# Side-chain replacements in a minibinder against a Solanoideae S-protein homolog

The target is an S-protein homolog from Solanoideae.

Target sequence: MKSSQFNLPTTFLVFTIYYSCSLVQCIQFTVLINNELTANLGAHCIIMGFDDGTLPIPQGTKGSFPVNFGDPKQEAIASFALTAQTSEGVHGTFVLFDNNRDSQRCENNICEWHVKNDGLYLNIQGNQVLQFKWSS

Starting minibinder sequence: MIVEVEIKDKNGKPYEDLSPEEVEEIIREALGDPDAEIEVLEDLGGGIYLVDIESERLLKDYENWVSMHTYKDEDGNVYRVIIRNLN

Here is the predicted structure of the unmutated complex.
């Protein structure tokens, strides 16, 4: 890794002590999208306000999208515009991670979504629970 | 784990003439894991590489996944890093 190197001994006395004592909270959740449709799923994601573009998720596979933030009370949001060319075509835009909604219901910091013909299910305590229906 | 990694600019074009060391650093930065152990095994062409990655940021207990990570360097270059662990 090539990173900015500052003089660690000197900075360690002043800067590093402060930053070590107030550790950057590296909180990571994973939005896991299981494509259970019979078509490829296009996932256009905006994570923490950044447009990461569109990722094709082949049928029978899963997409993995990390969401990183530093403060457990920070607003942290990942929004996904999903499309698939099933027989009728499905689409919709959904918030698949919201720290306020999901931080305590996504086990092991994995928000495990299952994308089915009738909508999007979230795994909550081992049960797939319908959260969203596709847009009409 | 051994995965395919594709590196594109913001327009979907591959970067030309990246050394293995540059590819490894781009992946490390895109994963946000400074401790990741990364080795480019083969340049497959078209901005696609066969790479051995050891990082806590990968879903090593899962099969058949894809992920996308975006990294912007100090010069404003955008690297879209697509990692594919597919059968």
């Amino acid at each position: 890794m090539k990173s900015s190197q500052f003089n660690l001994p000197t900075t360690f006395l002043v800067f590093t002590i402060y930053y070590s004592c107030s550790l950057v909270q590296c909180i990571q959740f994973t939005v896991l999208i299981n494509n259970e449709l019979t078509a490829n799923l296009g996932a256009h994601c905006i994570i923490m306000g950044f447009d990461d573009g569109t990722l094709p998720i082949p049928q029978g596979t899963k997409g993995s999208f990390p969401v990183n933030f530093g403060d457990p009370k920070q607003e942290a949001i990942a929004s996904f515009a999903l499309t698939a060319q099933t027989s009728e075509g499905v689409h919709g835009t959904f918030v698949l991670f919201d720290n306020n909604r999901d931080s305590q219901r996504c086990e092991n910091n994995i928000c495990e979504w299952h994308v089915k013909n009738d909508g999007l299910y979230l795994n909550i305590q081992g049960n797939q629970v319908l959260q969203f229906k596709w847009s009409s | 784990m051994i995965v395919e990694v594709e590196i594109k600019d913001k327009n979907g074009k591959p970067y030309e003439d990246l050394s293995p060391e540059e590819v490894e650093e781009i992946i490390r930065e895109a994963l946000g894991d400074p401790d990741a152990e990364i080795e480019v095994l083969e340049d497959l062409g078209g901005g696609i590489y066969l790479v051995d990655i050891e990082s806590e940021r990968l879903l090593k207990d899962y099969e058949n996944w894809v992920s996308m990570h975006t990294y912007k360097d100090e010069d404003g270059n955008v690297y879209r890093v697509i990692i594919r662990n597919l059968n």

All structures and changes in binding described here are computational predictions, and none has been measured.

## The contacts with target S64 and residues 51–53

The first variant carries L59I, in a binder loop where leucine rests against target S64. The predicted outcome is a large loss of binding, and the starting design remains the baseline. The variant cannot be placed reliably on the target, so its contacts are unknown. Isoleucine is as hydrophobic as leucine but branches closer to the backbone, which suggests that this position is sensitive to shape.

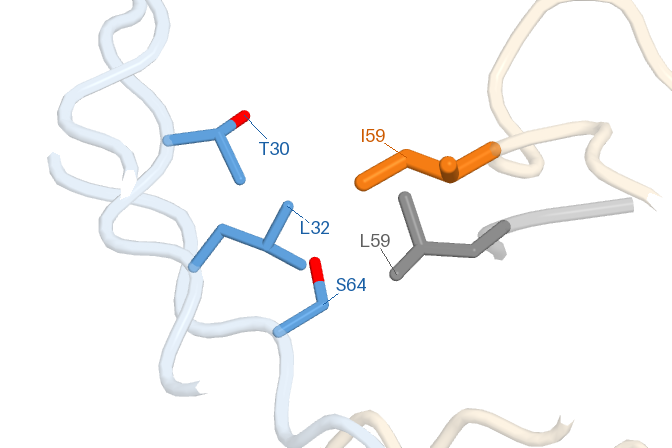
The L59I site beside target T30, L32 and S64, with the old side chain in gray, the new one in orange and target residues in blue. The close-ups each come from a single predicted structure, whose polar contacts are dashed; the text follows the consensus of the predictions, so the two can differ.

R80M alters the binder's fifth strand, where arginine lies just within reach of target D51, D52 and G53. The replacement renders the binder far less potent in the prediction and is discarded. Again, no trustworthy arrangement of the complex emerges. Methionine keeps much of arginine's length but lacks its charge and hydrogen-bond donors, which probably matter beside two aspartates even when direct contact is light.

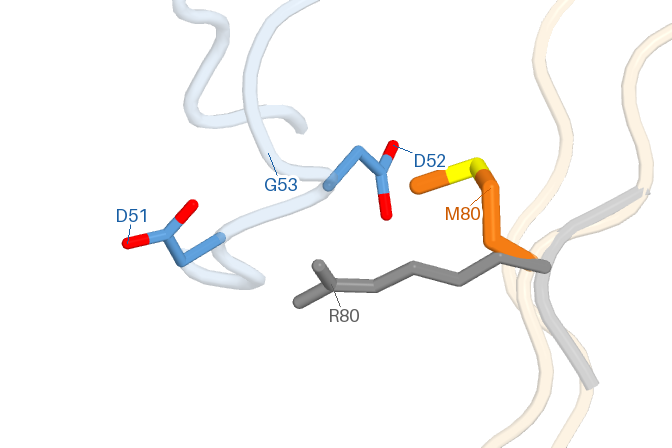
The R80M variant, laid onto the earlier design's pose, near target D51, D52 and G53.

## The contact with target K62 and the periphery

W65Y exchanges one aromatic residue for another on the binder's fourth strand, where tryptophan lies against target K62. Predicted binding strength seems lower than for the baseline, and tryptophan stays. Tyrosine still meets K62, but the binder settles in a different position. Binder R57 loses its hydrogen bond to target Q28, while binder L59 and M68 part from target S64 and T54, respectively. Keeping an aromatic ring here is apparently not enough to preserve the fit.

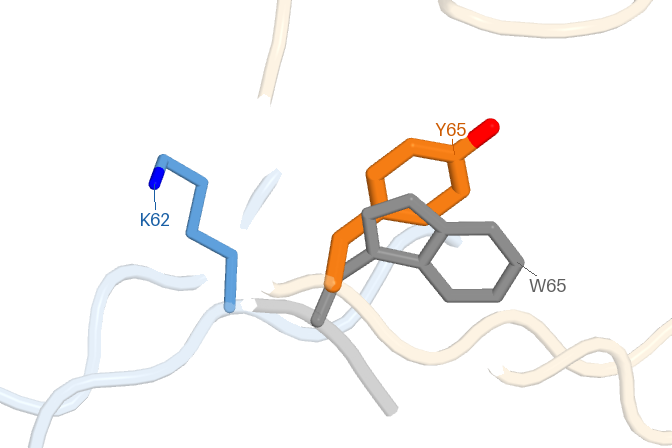
The W65Y site beside target K62.

E25R reverses a charge on the binder's first helix, where glutamate makes no persistent contact with the target. The computed outcome is a gain in binding, and the variant becomes the baseline. Arginine makes no lasting contact either, so the contacts do not explain the gain. A more positive binder might better complement the target's acidic residues at a distance, but this is conjecture.

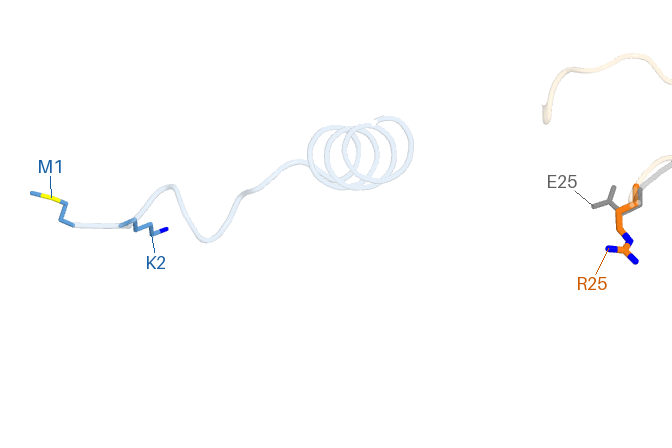
The E25R site, shown with target M1 and K2.

G32M adds a side chain to a binder loop whose glycine has no regular partner on the target. It renders the binder more potent in the model and is carried forward alongside E25R. The methionine reaches target N68, and binder R57 now lies closely against target Q28. A long, flexible side chain can adapt to a neighboring surface, so the gain plausibly comes from extending the interface.

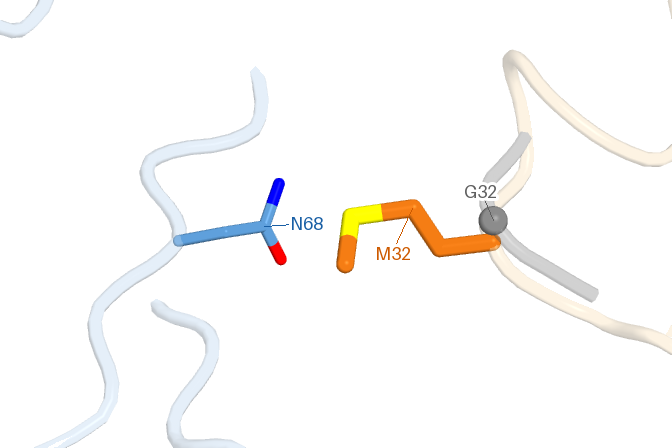
The G32M site beside target N68.

## The strand pairing and its neighbors

V66P falls in the binder's fourth strand. The valine's side chain touches target L55 and I57, and its backbone forms hydrogen bonds with the backbones of target K62 and S64. Modelled binding strength seems far lower than for the baseline, so valine is retained. The prediction yields no dependable binding geometry. Proline has no amide hydrogen to donate, and its ring restricts the backbone, so it most likely disrupts the strand pairing between the two proteins.

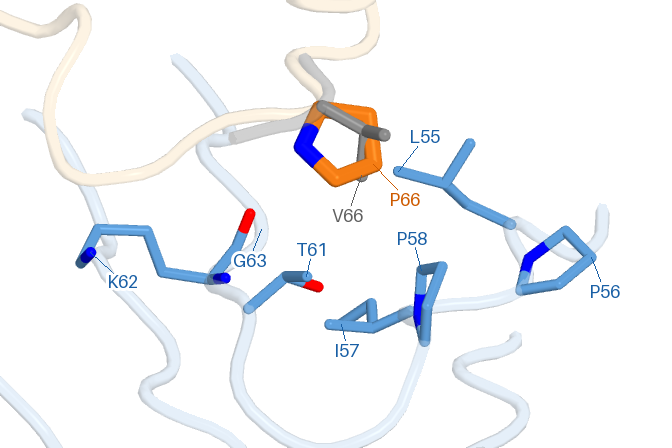
The V66P variant, laid onto the earlier design's pose, with target L55, P56, I57, P58, T61, K62 and G63.

R80A shortens the binder arginine that skirts target D51, D52 and G53. The expected outcome is a loss of binding, and the baseline is unchanged. Alanine has no sustained contact with the target, and binder R57 loses its close fit against target Q28. Both neutral replacements at position 80 thus fare poorly, consistent with a preference for a positive hydrogen-bond donor near this acidic patch. The contacts do not show why methionine is the more costly.

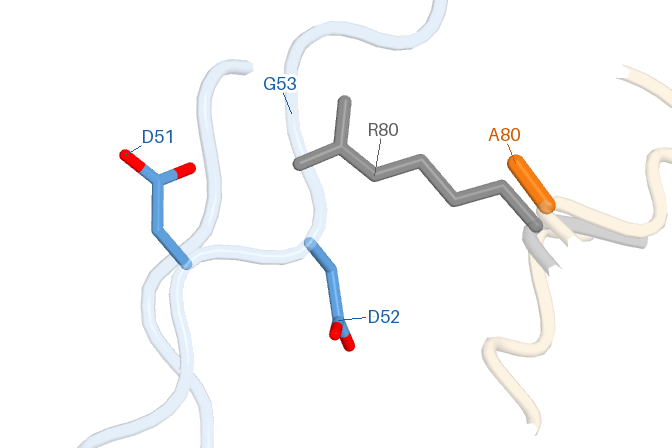
The R80A site near target D51, D52 and G53.

W65Q puts a polar amide in place of the binder tryptophan that leans on target K62. It renders the binder less potent by prediction and is not adopted. Glutamine keeps the K62 contact and adds a hydrogen bond to target S64, while binder M68 gains contact with target D52. However, binder R57 and L59 draw away from target Q28 and S64, respectively. A flexible polar residue may support the strand less well, and a new hydrogen bond need not repay the cost of displacing water.

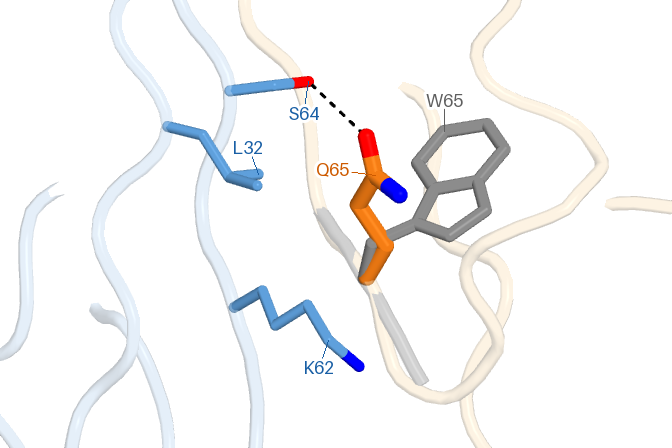
The W65Q site with target L32, K62 and S64.

## The loop facing target Q28 and S64

R57I replaces the binder arginine that lies against target Q28. Computed binding strength seems much lower than for the baseline, and arginine is kept. Isoleucine only grazes Q28. A short, branched hydrocarbon offers neither the reach nor the charged tip of arginine, and either could matter beside this polar surface.

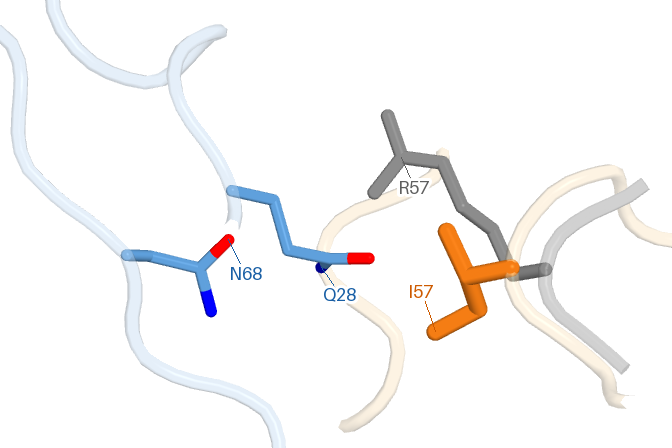
The R57I site with target Q28 and N68.

L59F enlarges the binder leucine that contacts target S64. The predicted outcome is a large loss of binding, so the replacement is dropped. Yet phenylalanine touches target T30 and L32 as well as S64, and binder M68 gains contact with target D52. The added contacts do not account for the loss. Since isoleucine also fares badly, leucine's particular shape may be needed to seat the binder's own loop.

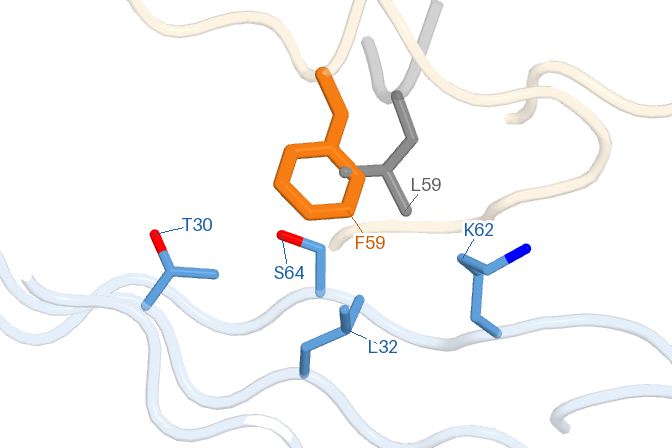
The L59F site with target T30, L32, K62 and S64.

## The fourth strand beside target F65 and P66

M68W introduces a large ring into the binder's fourth strand. In the current baseline, methionine nestles against target L55 and F65, and its backbone hydrogen-bonds to that of target S64. The replacement renders the binder far less potent in the model and is set aside. Tryptophan preserves these interactions and adds a hydrogen bond to the backbone of target D52, while binder R57 forms one with target Q28. However, binder L59, V66 and I82 lose their respective contacts with target S64, I57 and L55. The rigid indole is probably too bulky and pushes neighboring hydrophobic contacts apart.

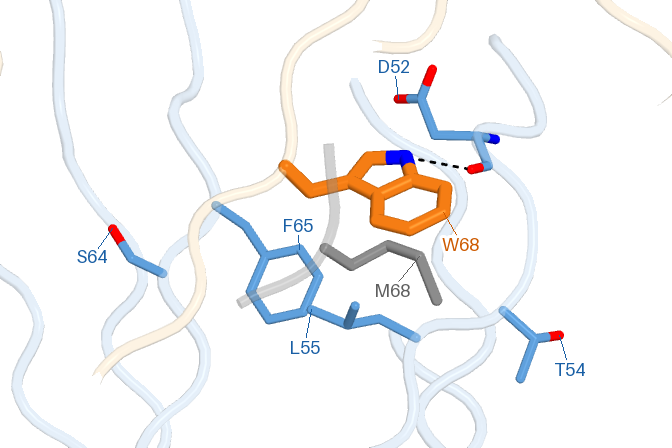
The M68W site with target D52, T54, L55, S64 and F65.

H69R changes the next binder residue, a histidine resting on target P66. Predicted binding strength seems lower than for the baseline, which keeps its histidine. Arginine still touches P66. Binder M32 and L59 gain contact with target Q25 and T30, respectively, and binder R57 hydrogen-bonds to target Q28. Binder M68, however, loses both its backbone hydrogen bond to target S64 and its contact with target F65. Histidine's compact ring may sit better on the proline and help keep this end of the strand paired.

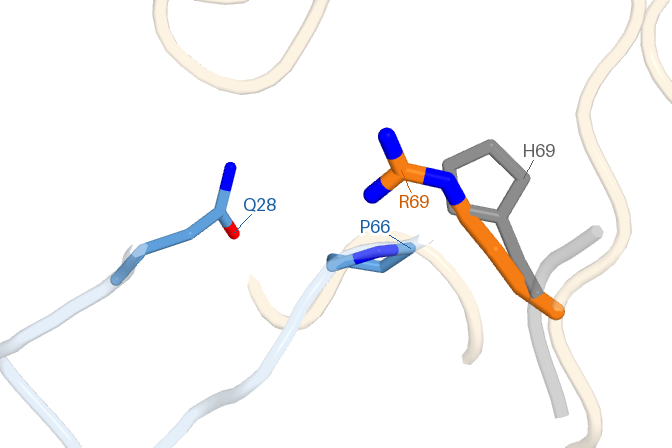
The H69R site with target Q28 and P66.

## The contacts with target Q28 and K62

R57K substitutes lysine for the binder arginine alongside target Q28. The modelled outcome is no real change in binding, and the baseline stays as it is. Lysine makes only glancing contact with Q28, as isoleucine does, yet carries no comparable penalty. A long, positively charged side chain therefore appears to matter more here than close contact with Q28.

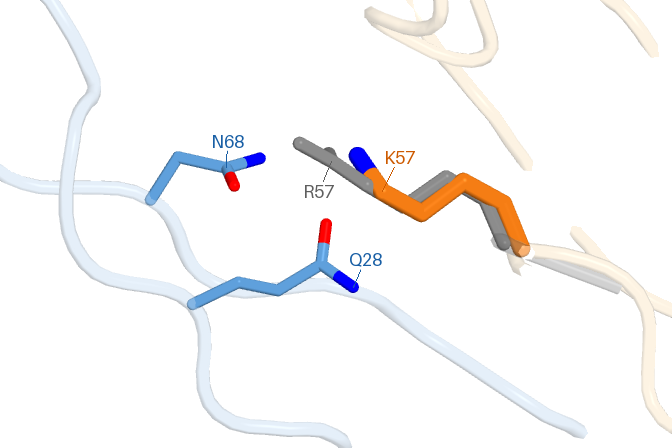
The R57K site with target Q28 and N68.

W65V places a small, branched residue where the binder's tryptophan meets target K62. It renders the binder more potent in the prediction and joins E25R and G32M in the baseline. Valine retains the K62 contact, although binder R57 and L59 no longer lie against target Q28 and S64. Similar losses accompany tyrosine and glutamine at this position, so they cannot explain the differing outcomes. Valine strongly favors an extended backbone and may steady the pairing strand without the bulk of an aromatic ring or the flexibility of glutamine.

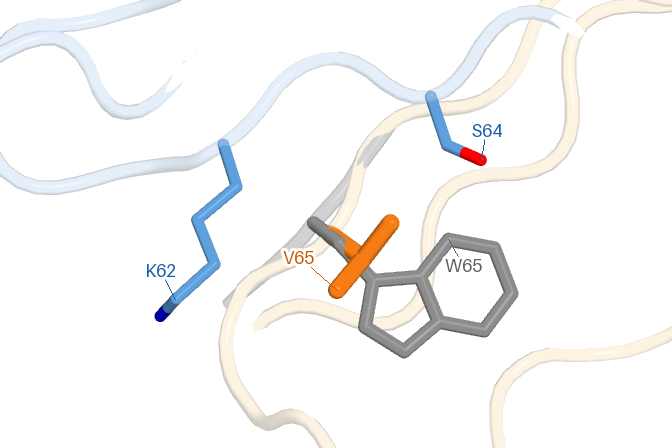
The W65V site with target K62 and S64.

## The hydrophobic surface at target F50, L55 and F65

M68L replaces the binder methionine that touches target L55 and F65 and pairs through its backbone with target S64. Expected binding strength seems level with the baseline, so methionine remains. Leucine preserves these interactions and also meets target D52, while binder M32 reaches target Q25. Taken with the tryptophan variant, this suggests that the site accepts a medium-sized hydrophobic residue but has little room for more.

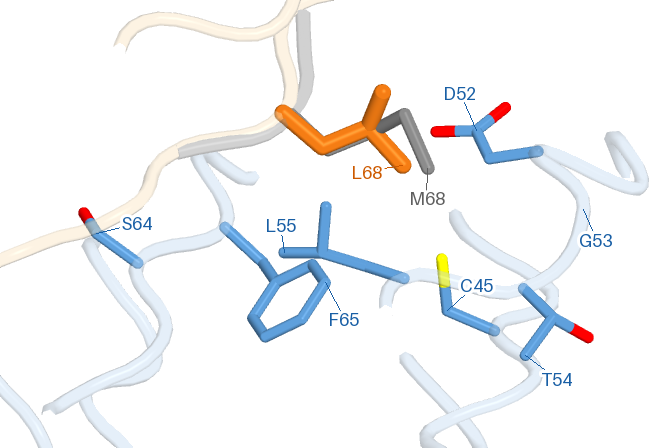
The M68L site with target C45, D52, G53, T54, L55, S64 and F65.

V78L lengthens a valine on the binder's fifth strand that contacts target F50. The predicted outcome is no real change in binding, and valine is kept. Leucine does not maintain contact with F50, which suggests that this particular interaction contributes little.

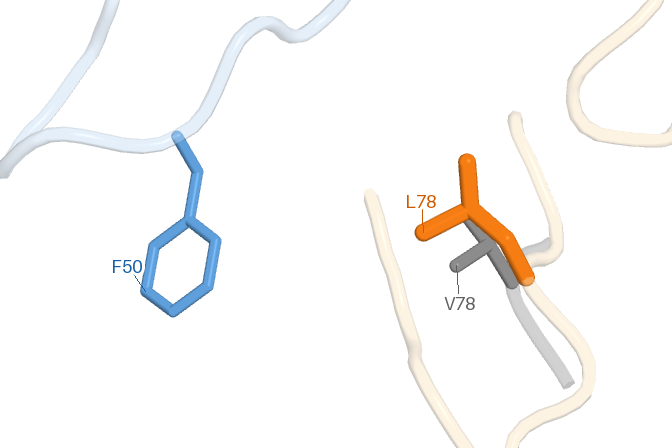
The V78L site beside target F50.

## What the target favors in a binder

The best design combines E25R, G32M and W65V. Its interface is modelled with confidence, and it is predicted to bind far better than the starting design.

Final minibinder sequence: MIVEVEIKDKNGKPYEDLSPEEVERIIREALMDPDAEIEVLEDLGGGIYLVDIESERLLKDYENVVSMHTYKDEDGNVYRVIIRNLN

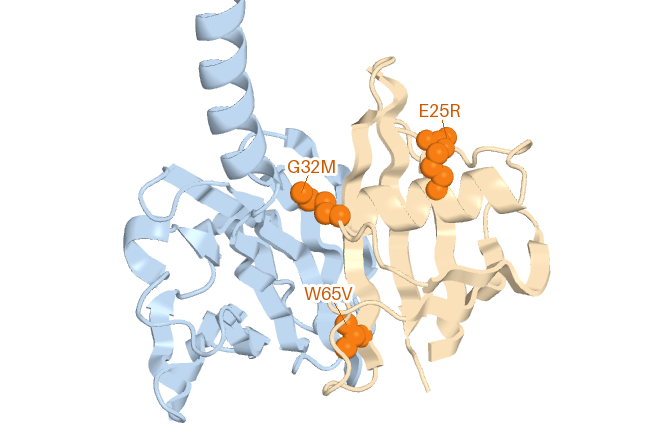
The final complex, with the target in pale blue, the binder in pale orange and side chains that differ from the start as orange spheres.

The predictions favor an interface built on strand pairing, in which binder N64, V66 and M68 form backbone hydrogen bonds along the target stretch from K62 to S64. Along the binder strand, they favor a small, branched hydrophobic residue at 65, valine over proline at 66, methionine or leucine at 68, and histidine over arginine at 69. Binder V66, M68 and I82 cover target L55, with M68 also reaching target F65. Other modelled contacts, untested by replacement, include binder Y62 with target L32, K62 and I110, binder L86 with target T61, and binder T70 with target F50 and D52.

Around this core, the predictions favor arginine at binder position 80, which in the final model hydrogen-bonds to the backbones of target D51 and D52. They also favor methionine at 32 to reach target N68, arginine or lysine at 57, leucine at 59 and arginine at 25, although the last three positions make no close target contact in the final model. They disfavor proline in the pairing strand, a large ring at 59 or 68, isoleucine at 59, and removal of the positive charge at 57 or 80. Extra contacts alone are a poor guide to predicted binding, particularly when they come at the expense of the strand pairing or its hydrophobic neighbors.